The target is a winged helix-turn-helix domain-containing protein from Halobacteriales.

Target sequence: MSERQPAEWMCNLDERIMELLKREGWATARHIERTMRMNASKGRSYERLRMLTYAGLVAPIFEDSTMYELTREGQMYLAGELDAQHQPRPNPQAV

The binder is a 94-residue minibinder.

Starting sequence: MSERERKVARAERYVELLRIANRFRGVILSEEQVEEIRRKLREIIVEPGSKEEKMERYEEVRAIIEEAIAKAEPSESHALEDALEELERVVEKQ

This is the structural model for those sequences.
């Protein structure tokens, strides 16, 4: 039960973002760009945050915030307690 | 949820952001400072008041955070700088 259960649409940056949120409480796309050592431009990080939000794994801290936090589901995902395939499937075209 | 309830929730989420930063990032704001920010944010966002009064309260909140940034270690200053930028967004629609 220690292994994560990712959905097919998820990428490595998604994992790193959620780990950052667990470690630091909240983050913006700019903060992710500033702190990540991988291909994590502000634009790409924002796209991933939006996809994770649609799947219910992260959420903005209030309606129009640029700061995101892990949801309970996101915490469960990182702990290997949630199958991300059972979360809403993001559609980049619709978001 | 009523408009007043939405405004209260918005102010409280910002305060929670500050408390989370204190817990996880080493941001140094005392409980007294956090409560002062809460009170002033409610005056800006929730309570009726003149634009001038709200601007004064806003500048007072900024000053508390800016003073903390000036004293902070670099890792703490990131969190406070992000919180300061978000402050503008949290009050923008009021």
């Amino acid at each position: 039960m220690s292994e994560r259960q990712p959905a097919e649409w998820m990428c490595n940056l998604d994992e790193r973002i959620m780990e950052l949120l667990k470690r630091e409480g909240w983050a913006t796309a700019r903060h992710i760009e500033r702190t990540m050592r991988m291909n994590a431009s502000k634009g790409r990080s924002y796209e991933r945050l939006r996809m994770l939000t649609y799947a219910g794994l992260v959420a903005p801290i209030f309606e129009d915030s640029t700061m995101y936090e892990l949801t309970r589901e996101g915490q469960m995902y990182l702990a290997g307690e949630l199958d991300a395939q059972h979360q809403p499937r993001p559609n980049p075209q619709a978001v | 949820m009523s408009e007043r309830e939405r405004k209260v929730a918005r102010a409280e989420r910002y305060v929670e952001l500050l408390r989370i930063a204190n817990r996880f990032r080493g941001v140094i704001l005392s409980e007294e400072q956090v409560e002062e920010i809460r009170r002033k944010l409610r005056e800006i966002i929730v309570e009726p008041g003149s634009k001038e009064e709200k601007m004064e309260r806003y500048e007072e909140v900024r000053a508390i955070i800016e003073e903390a940034i000036a004293k902070a270690e670099p890792s703490e200053s990131h969190a406070l700088e992000d919180a300061l930028e978000e402050l503008e967004r949290v009050v923008e629609k009021q």

The site spans target residues L21 to R34, including the exposed W26 and the basic R30 and R34, and a loop from I61 to M67 with the nearby E69. The binder meets it with helices 1 and 4. All structures are computed, and every statement about binding rests on a prediction rather than a measurement. Each design adds substitutions to the current lead, initially the starting sequence, and is compared with it.

When introduced into this binder, I20V/R89K has little predicted effect on binding. In helix 1, the smaller V20 keeps contact with target W26 but loses G25. In helix 4, K89 still rests against target T66 but lacks the arginine's hydrogen bond to the D64 backbone. These conservative substitutions appear tolerated together, but are not kept.

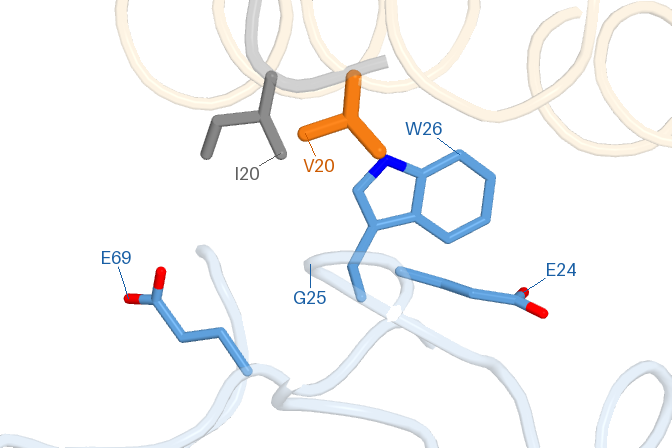
I20V is shown near target E24, G25, W26 and E69, with the old side chain gray, the new one orange and target residues blue. Throughout, dashed lines are the polar contacts of just the one model drawn; some don't hold up in repeat predictions, and the text doesn't count them.

With R89Y, the binder may well bind less avidly, according to the prediction. No reliable pose emerges, but a rigid ring plausibly suits the space by target D64 and T66 less than a flexible, positive arginine or lysine.

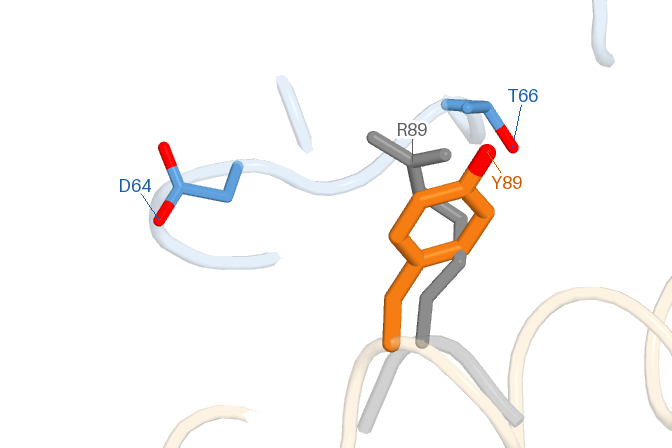
R89Y is shown with target D64 and T66.

The F24R substitution enhances predicted affinity, giving a new lead. In helix 1, F24 only lay against target E24. Arginine preserves that contact and adds a hydrogen bond to the target's K22 backbone, suggesting that this polar edge favors a long hydrogen-bond donor.

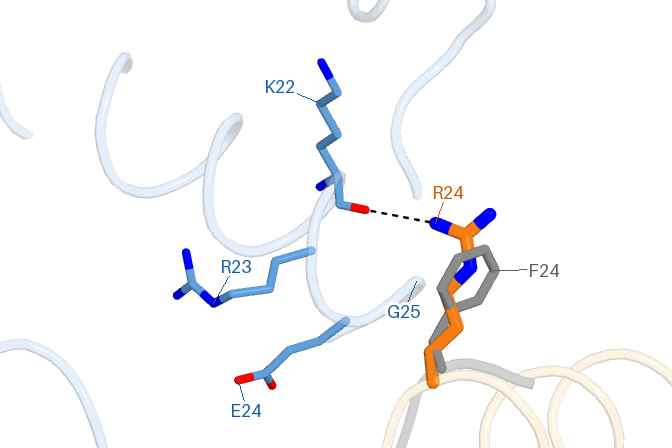
F24R is shown with target K22, R23, E24 and G25.

By the model's reckoning, the I20Y/H78F variant is a weaker binder than the current lead. Binder I20 touched target W26, and H78, in helix 4, touched target R34. Tyrosine may crowd the tryptophan, but without a dependable pose neither substitution can be singled out.

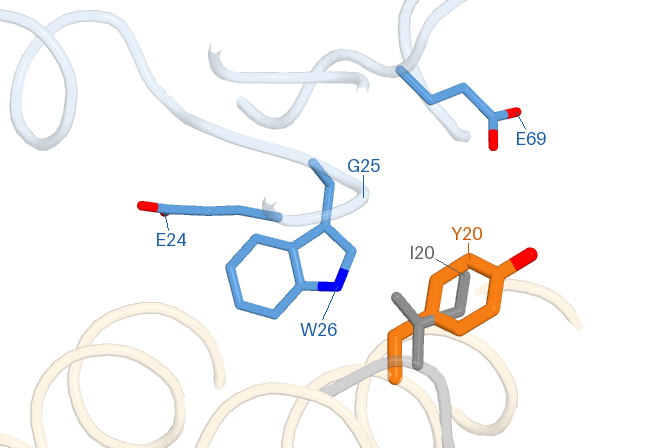
I20Y is shown with target E24, G25, W26 and E69.

Introducing R13L/K93E is predicted to impair binding severely. Binder R13, in helix 1, lay against target I61 and F62 and formed a salt bridge with E69, while K93, in helix 4, paired with target D64. The new pose is uncertain, but removing one positive charge and reversing another probably suits these acidic partners poorly.

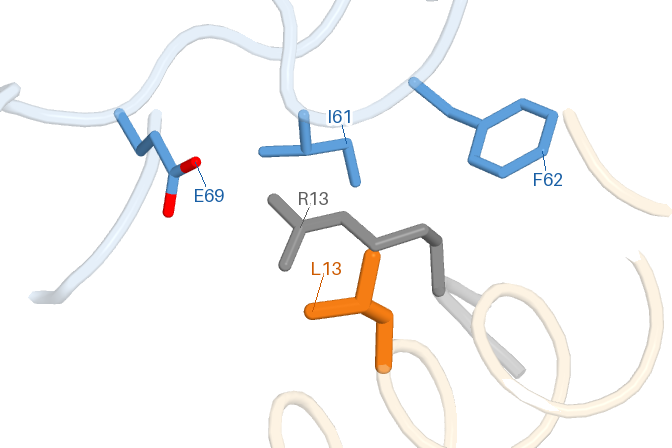
R13L is shown with target I61, F62 and E69.

With L17A/L80F, the binder is expected to bind far more avidly, and this design becomes the lead. In helix 1, A17 retains the backbone hydrogen bond and packing with target W26 while giving up M67. Position 80, in helix 4, makes no lasting target contact with either side chain. Alanine may let the helix settle more comfortably, or phenylalanine may alter the binder's own packing; the contacts alone do not explain the gain.

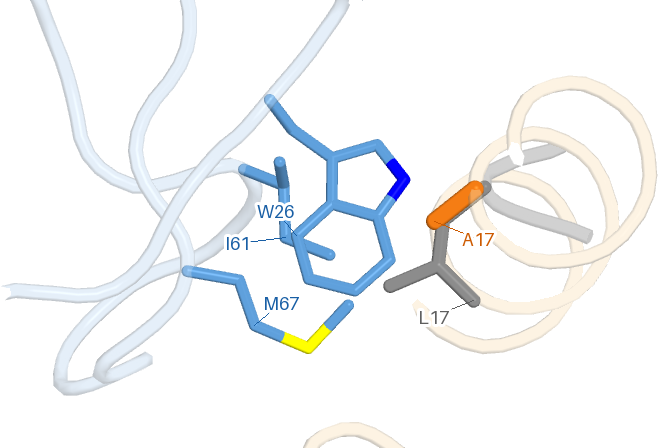
L17A is shown with target W26, I61 and M67.

The R89Y/V90A substitutions reduce predicted affinity. Binder R89 and V90 touched target T66 and F62, respectively, and neither replacement holds a steady contact. Binder E86 also leaves F62, so the end of helix 4 seems to loosen its grip on the loop.

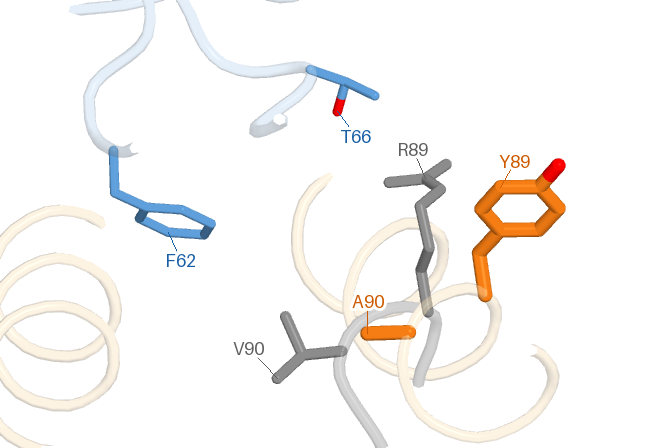
R89Y and V90A are shown with target F62 and T66.

In the model, the Y14W/D82E variant is a much weaker binder than the current lead. Position 14, in helix 1, only grazes the target before and after. In helix 4, E82 keeps the aspartate's salt bridges to target R30 and R34 and gains a hydrogen bond to T28, but loses W26. Preserving the charge does not appear to be enough.

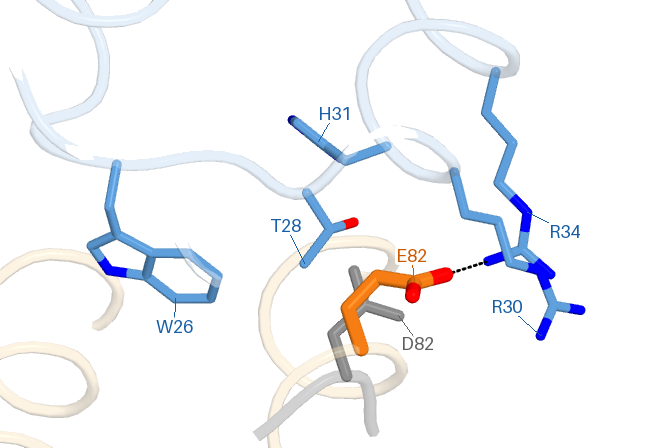
D82E is shown with target W26, T28, R30, H31 and R34.

In this binder, A79L/E86Y sharply impairs predicted binding and yields no trustworthy pose. Both positions lie in helix 4. Binder A79 sat against target W26, while E86 hydrogen-bonded to target S65 and T66 and touched F62 and M67. Leucine may be too bulky, and tyrosine is unlikely to reproduce the carboxylate's bonds, but their effects are not separated.

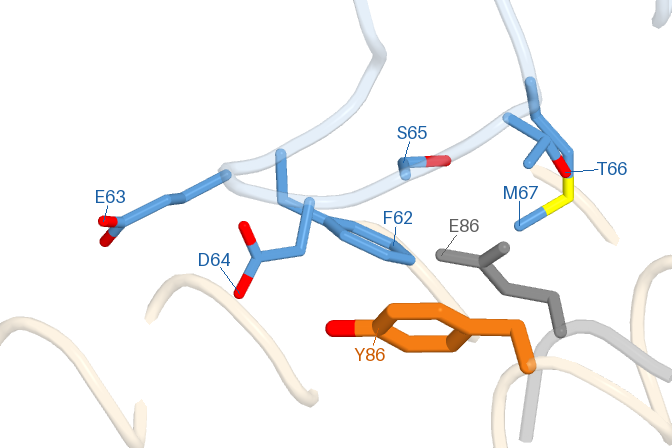
E86Y is shown with the target loop from F62 to M67.

With Y14F/D82E, the binder is likely to bind less avidly, by prediction. Binder F14 now meets target F62. Binder E82 reaches target T28 and H31 and stays paired with R34, but loses R30 and W26. The recurring loss of W26 contact suggests that the longer acid fits less well.

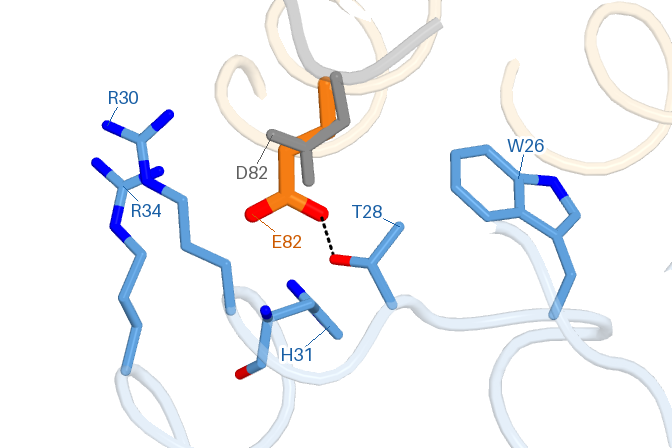
D82E is shown with target W26, T28, R30, H31 and R34.

The D82Q substitution greatly reduces computed affinity. Glutamine touches target W26 and R30 and hydrogen-bonds to T28, but cannot form salt bridges with R30 and R34. This single substitution isolates position 82 and, with the glutamate designs, suggests that both the charge and the short reach of aspartate matter.

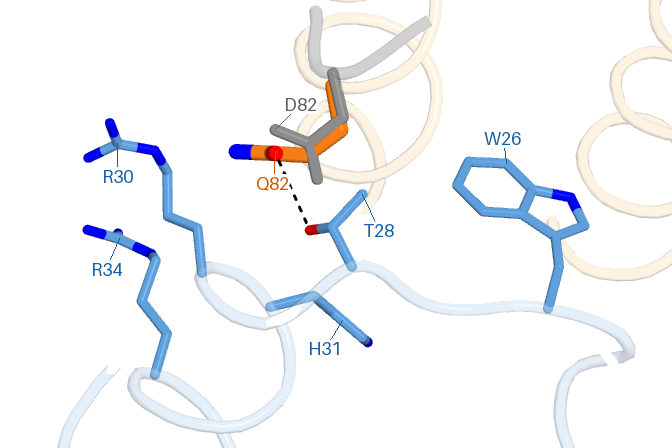
D82Q is shown with target W26, T28, R30, H31 and R34.

As modelled, the V27K/E85L variant is a stronger binder than the current lead and replaces it. Binder position 27, in a loop, has no stable target contact either way. In helix 4, L85 exchanges a salt bridge with target R30 for packing, plausibly along the arginine's nonpolar stem. Binder R25 also gains hydrogen bonds to target H31 and the W26 backbone. Neither substitution can be credited alone.

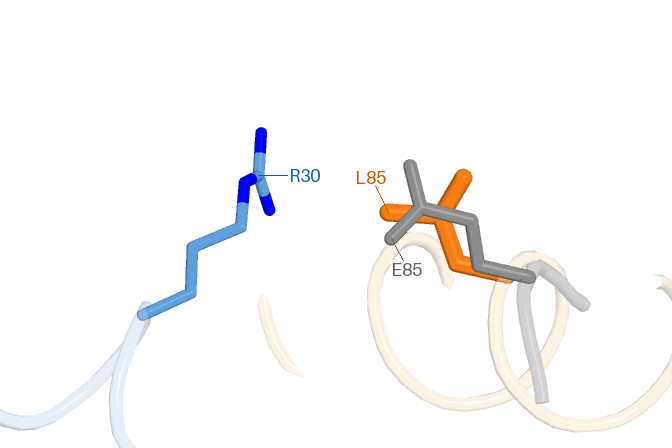
E85L is shown with target R30.

Once introduced, R23W/S77D impairs predicted binding. Binder W23, in helix 1, merely brushes target R23, and D77, in helix 4, has no sustained contact; neither original residue had one. The effect may be indirect, since binder R24 loses its bond to the target's K22 backbone and binder R25 its salt bridge with target E24.

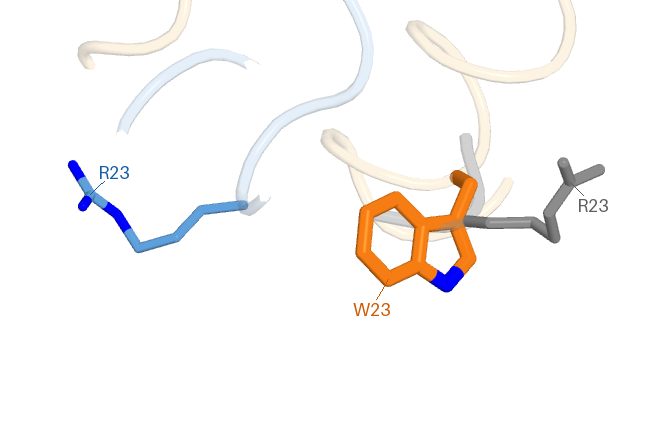
Binder R23W is shown with the target's R23.

With R13Y/H78Q, the model expects less avid binding. Binder Y13 rests on target F62 but forfeits the E69 salt bridge and the hydrogen bond to the I61 backbone. Binder Q78 keeps contact with target R34 and adds a hydrogen bond to H31. The losses at position 13 are the likelier cause, consistent with the R13L design.

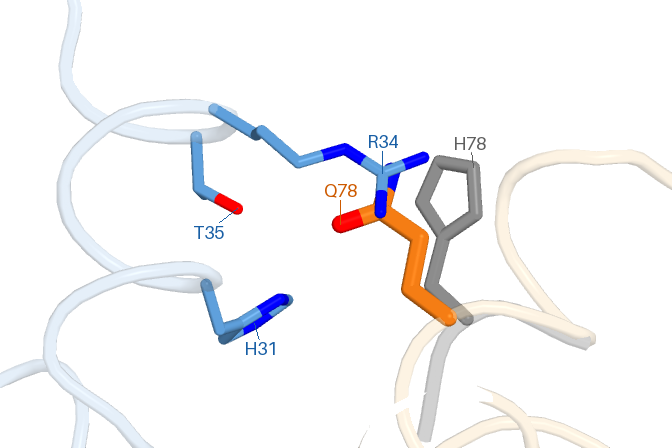
H78Q is shown with target H31, R34 and T35.

The E73P/H78L substitutions are roughly neutral with respect to predicted affinity and are not retained. Binder position 73 lies in a loop and makes no persistent target contact. Binder L78 lies against target R34 as histidine did, so the ring seems dispensable for this contact.

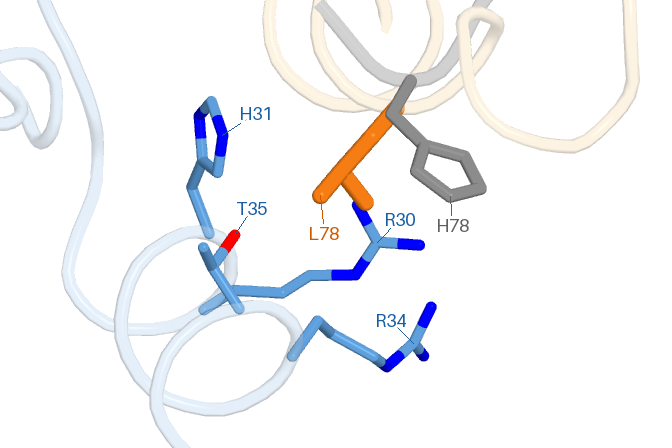
H78L is shown with target R30, H31, R34 and T35.

By the model's estimate, the A17L/R25I variant is a far weaker binder than the current lead. The restored L17 touches target W26, I61 and M67 but lacks the backbone hydrogen bond to W26. Binder I25, in helix 1, gives up the arginine's salt bridge with target E24 and its hydrogen bonds to W26 and H31. Either substitution could contribute, and the wider leucine contact evidently does not compensate.

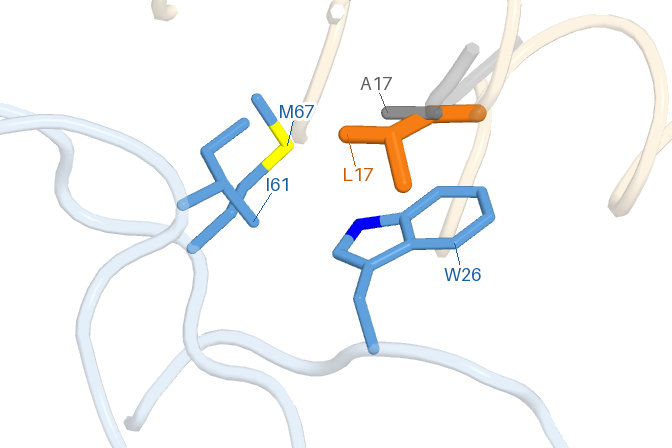
A17L is shown with target W26, I61 and M67.

When introduced together, Y14W/R25Q leaves predicted binding about unchanged and is not adopted. Binder W14 skims target I61, as tyrosine did. Binder Q25 loses the arginine's contacts, while binder R24 picks up a salt bridge with target E24, perhaps in compensation. This tolerance points toward D82E as the cause of the Y14W/D82E loss. It also makes A17L a suspect in the preceding design, although isoleucine and glutamine need not behave alike.

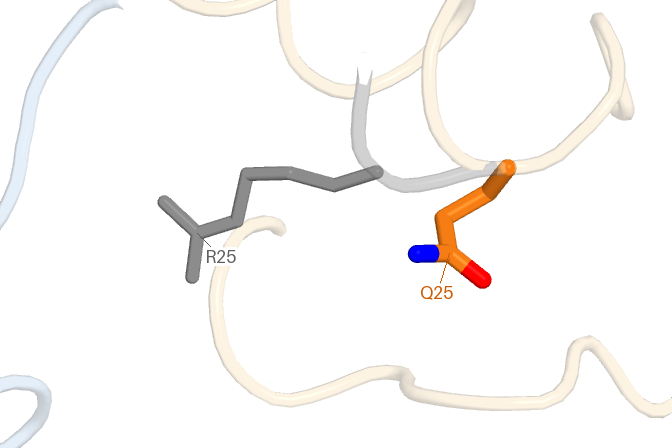
R25Q is shown with the old binder laid onto the new pose and no target residue close enough to draw.

The best design carries L17A/F24R/V27K/L80F/E85L. It is predicted to bind far better than the starting sequence, with a confidently modelled interface.

Final sequence: MSERERKVARAERYVEALRIANRRRGKILSEEQVEEIRRKLREIIVEPGSKEEKMERYEEVRAIIEEAIAKAEPSESHAFEDALLELERVVEKQ

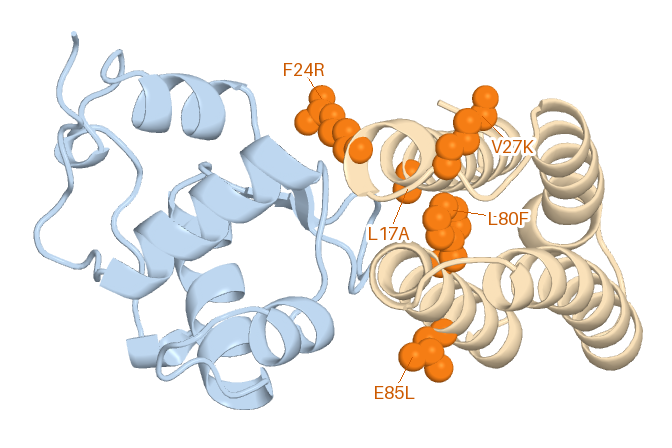
The whole final complex is shown with the target pale blue, the binder pale orange and the side chains that differ from the start as orange spheres.

The predictions favor compact nonpolar side chains around target W26: alanine at binder positions 17 and 79, and isoleucine or valine at 20. They favor aspartate at 82 for target R30 and R34, and arginine at 24 for the target's K22 backbone. Along the target loop, the preferred set is binder R13 toward I61 and E69, E86 toward S65 and T66, V90 against F62, K93 toward D64, and arginine or lysine at 89. Leucine at 85 fits against target R30, while positions 14, 25 and 78 accept some variation. The predictions argue against lengthening or neutralizing D82, placing tyrosine at 89, removing the charge at 13, and adding bulk around target W26 or at binder position 86. Only the preferences at 24, 82 and 89 have support from single substitutions; the rest are inferred from paired ones and from modelled contacts.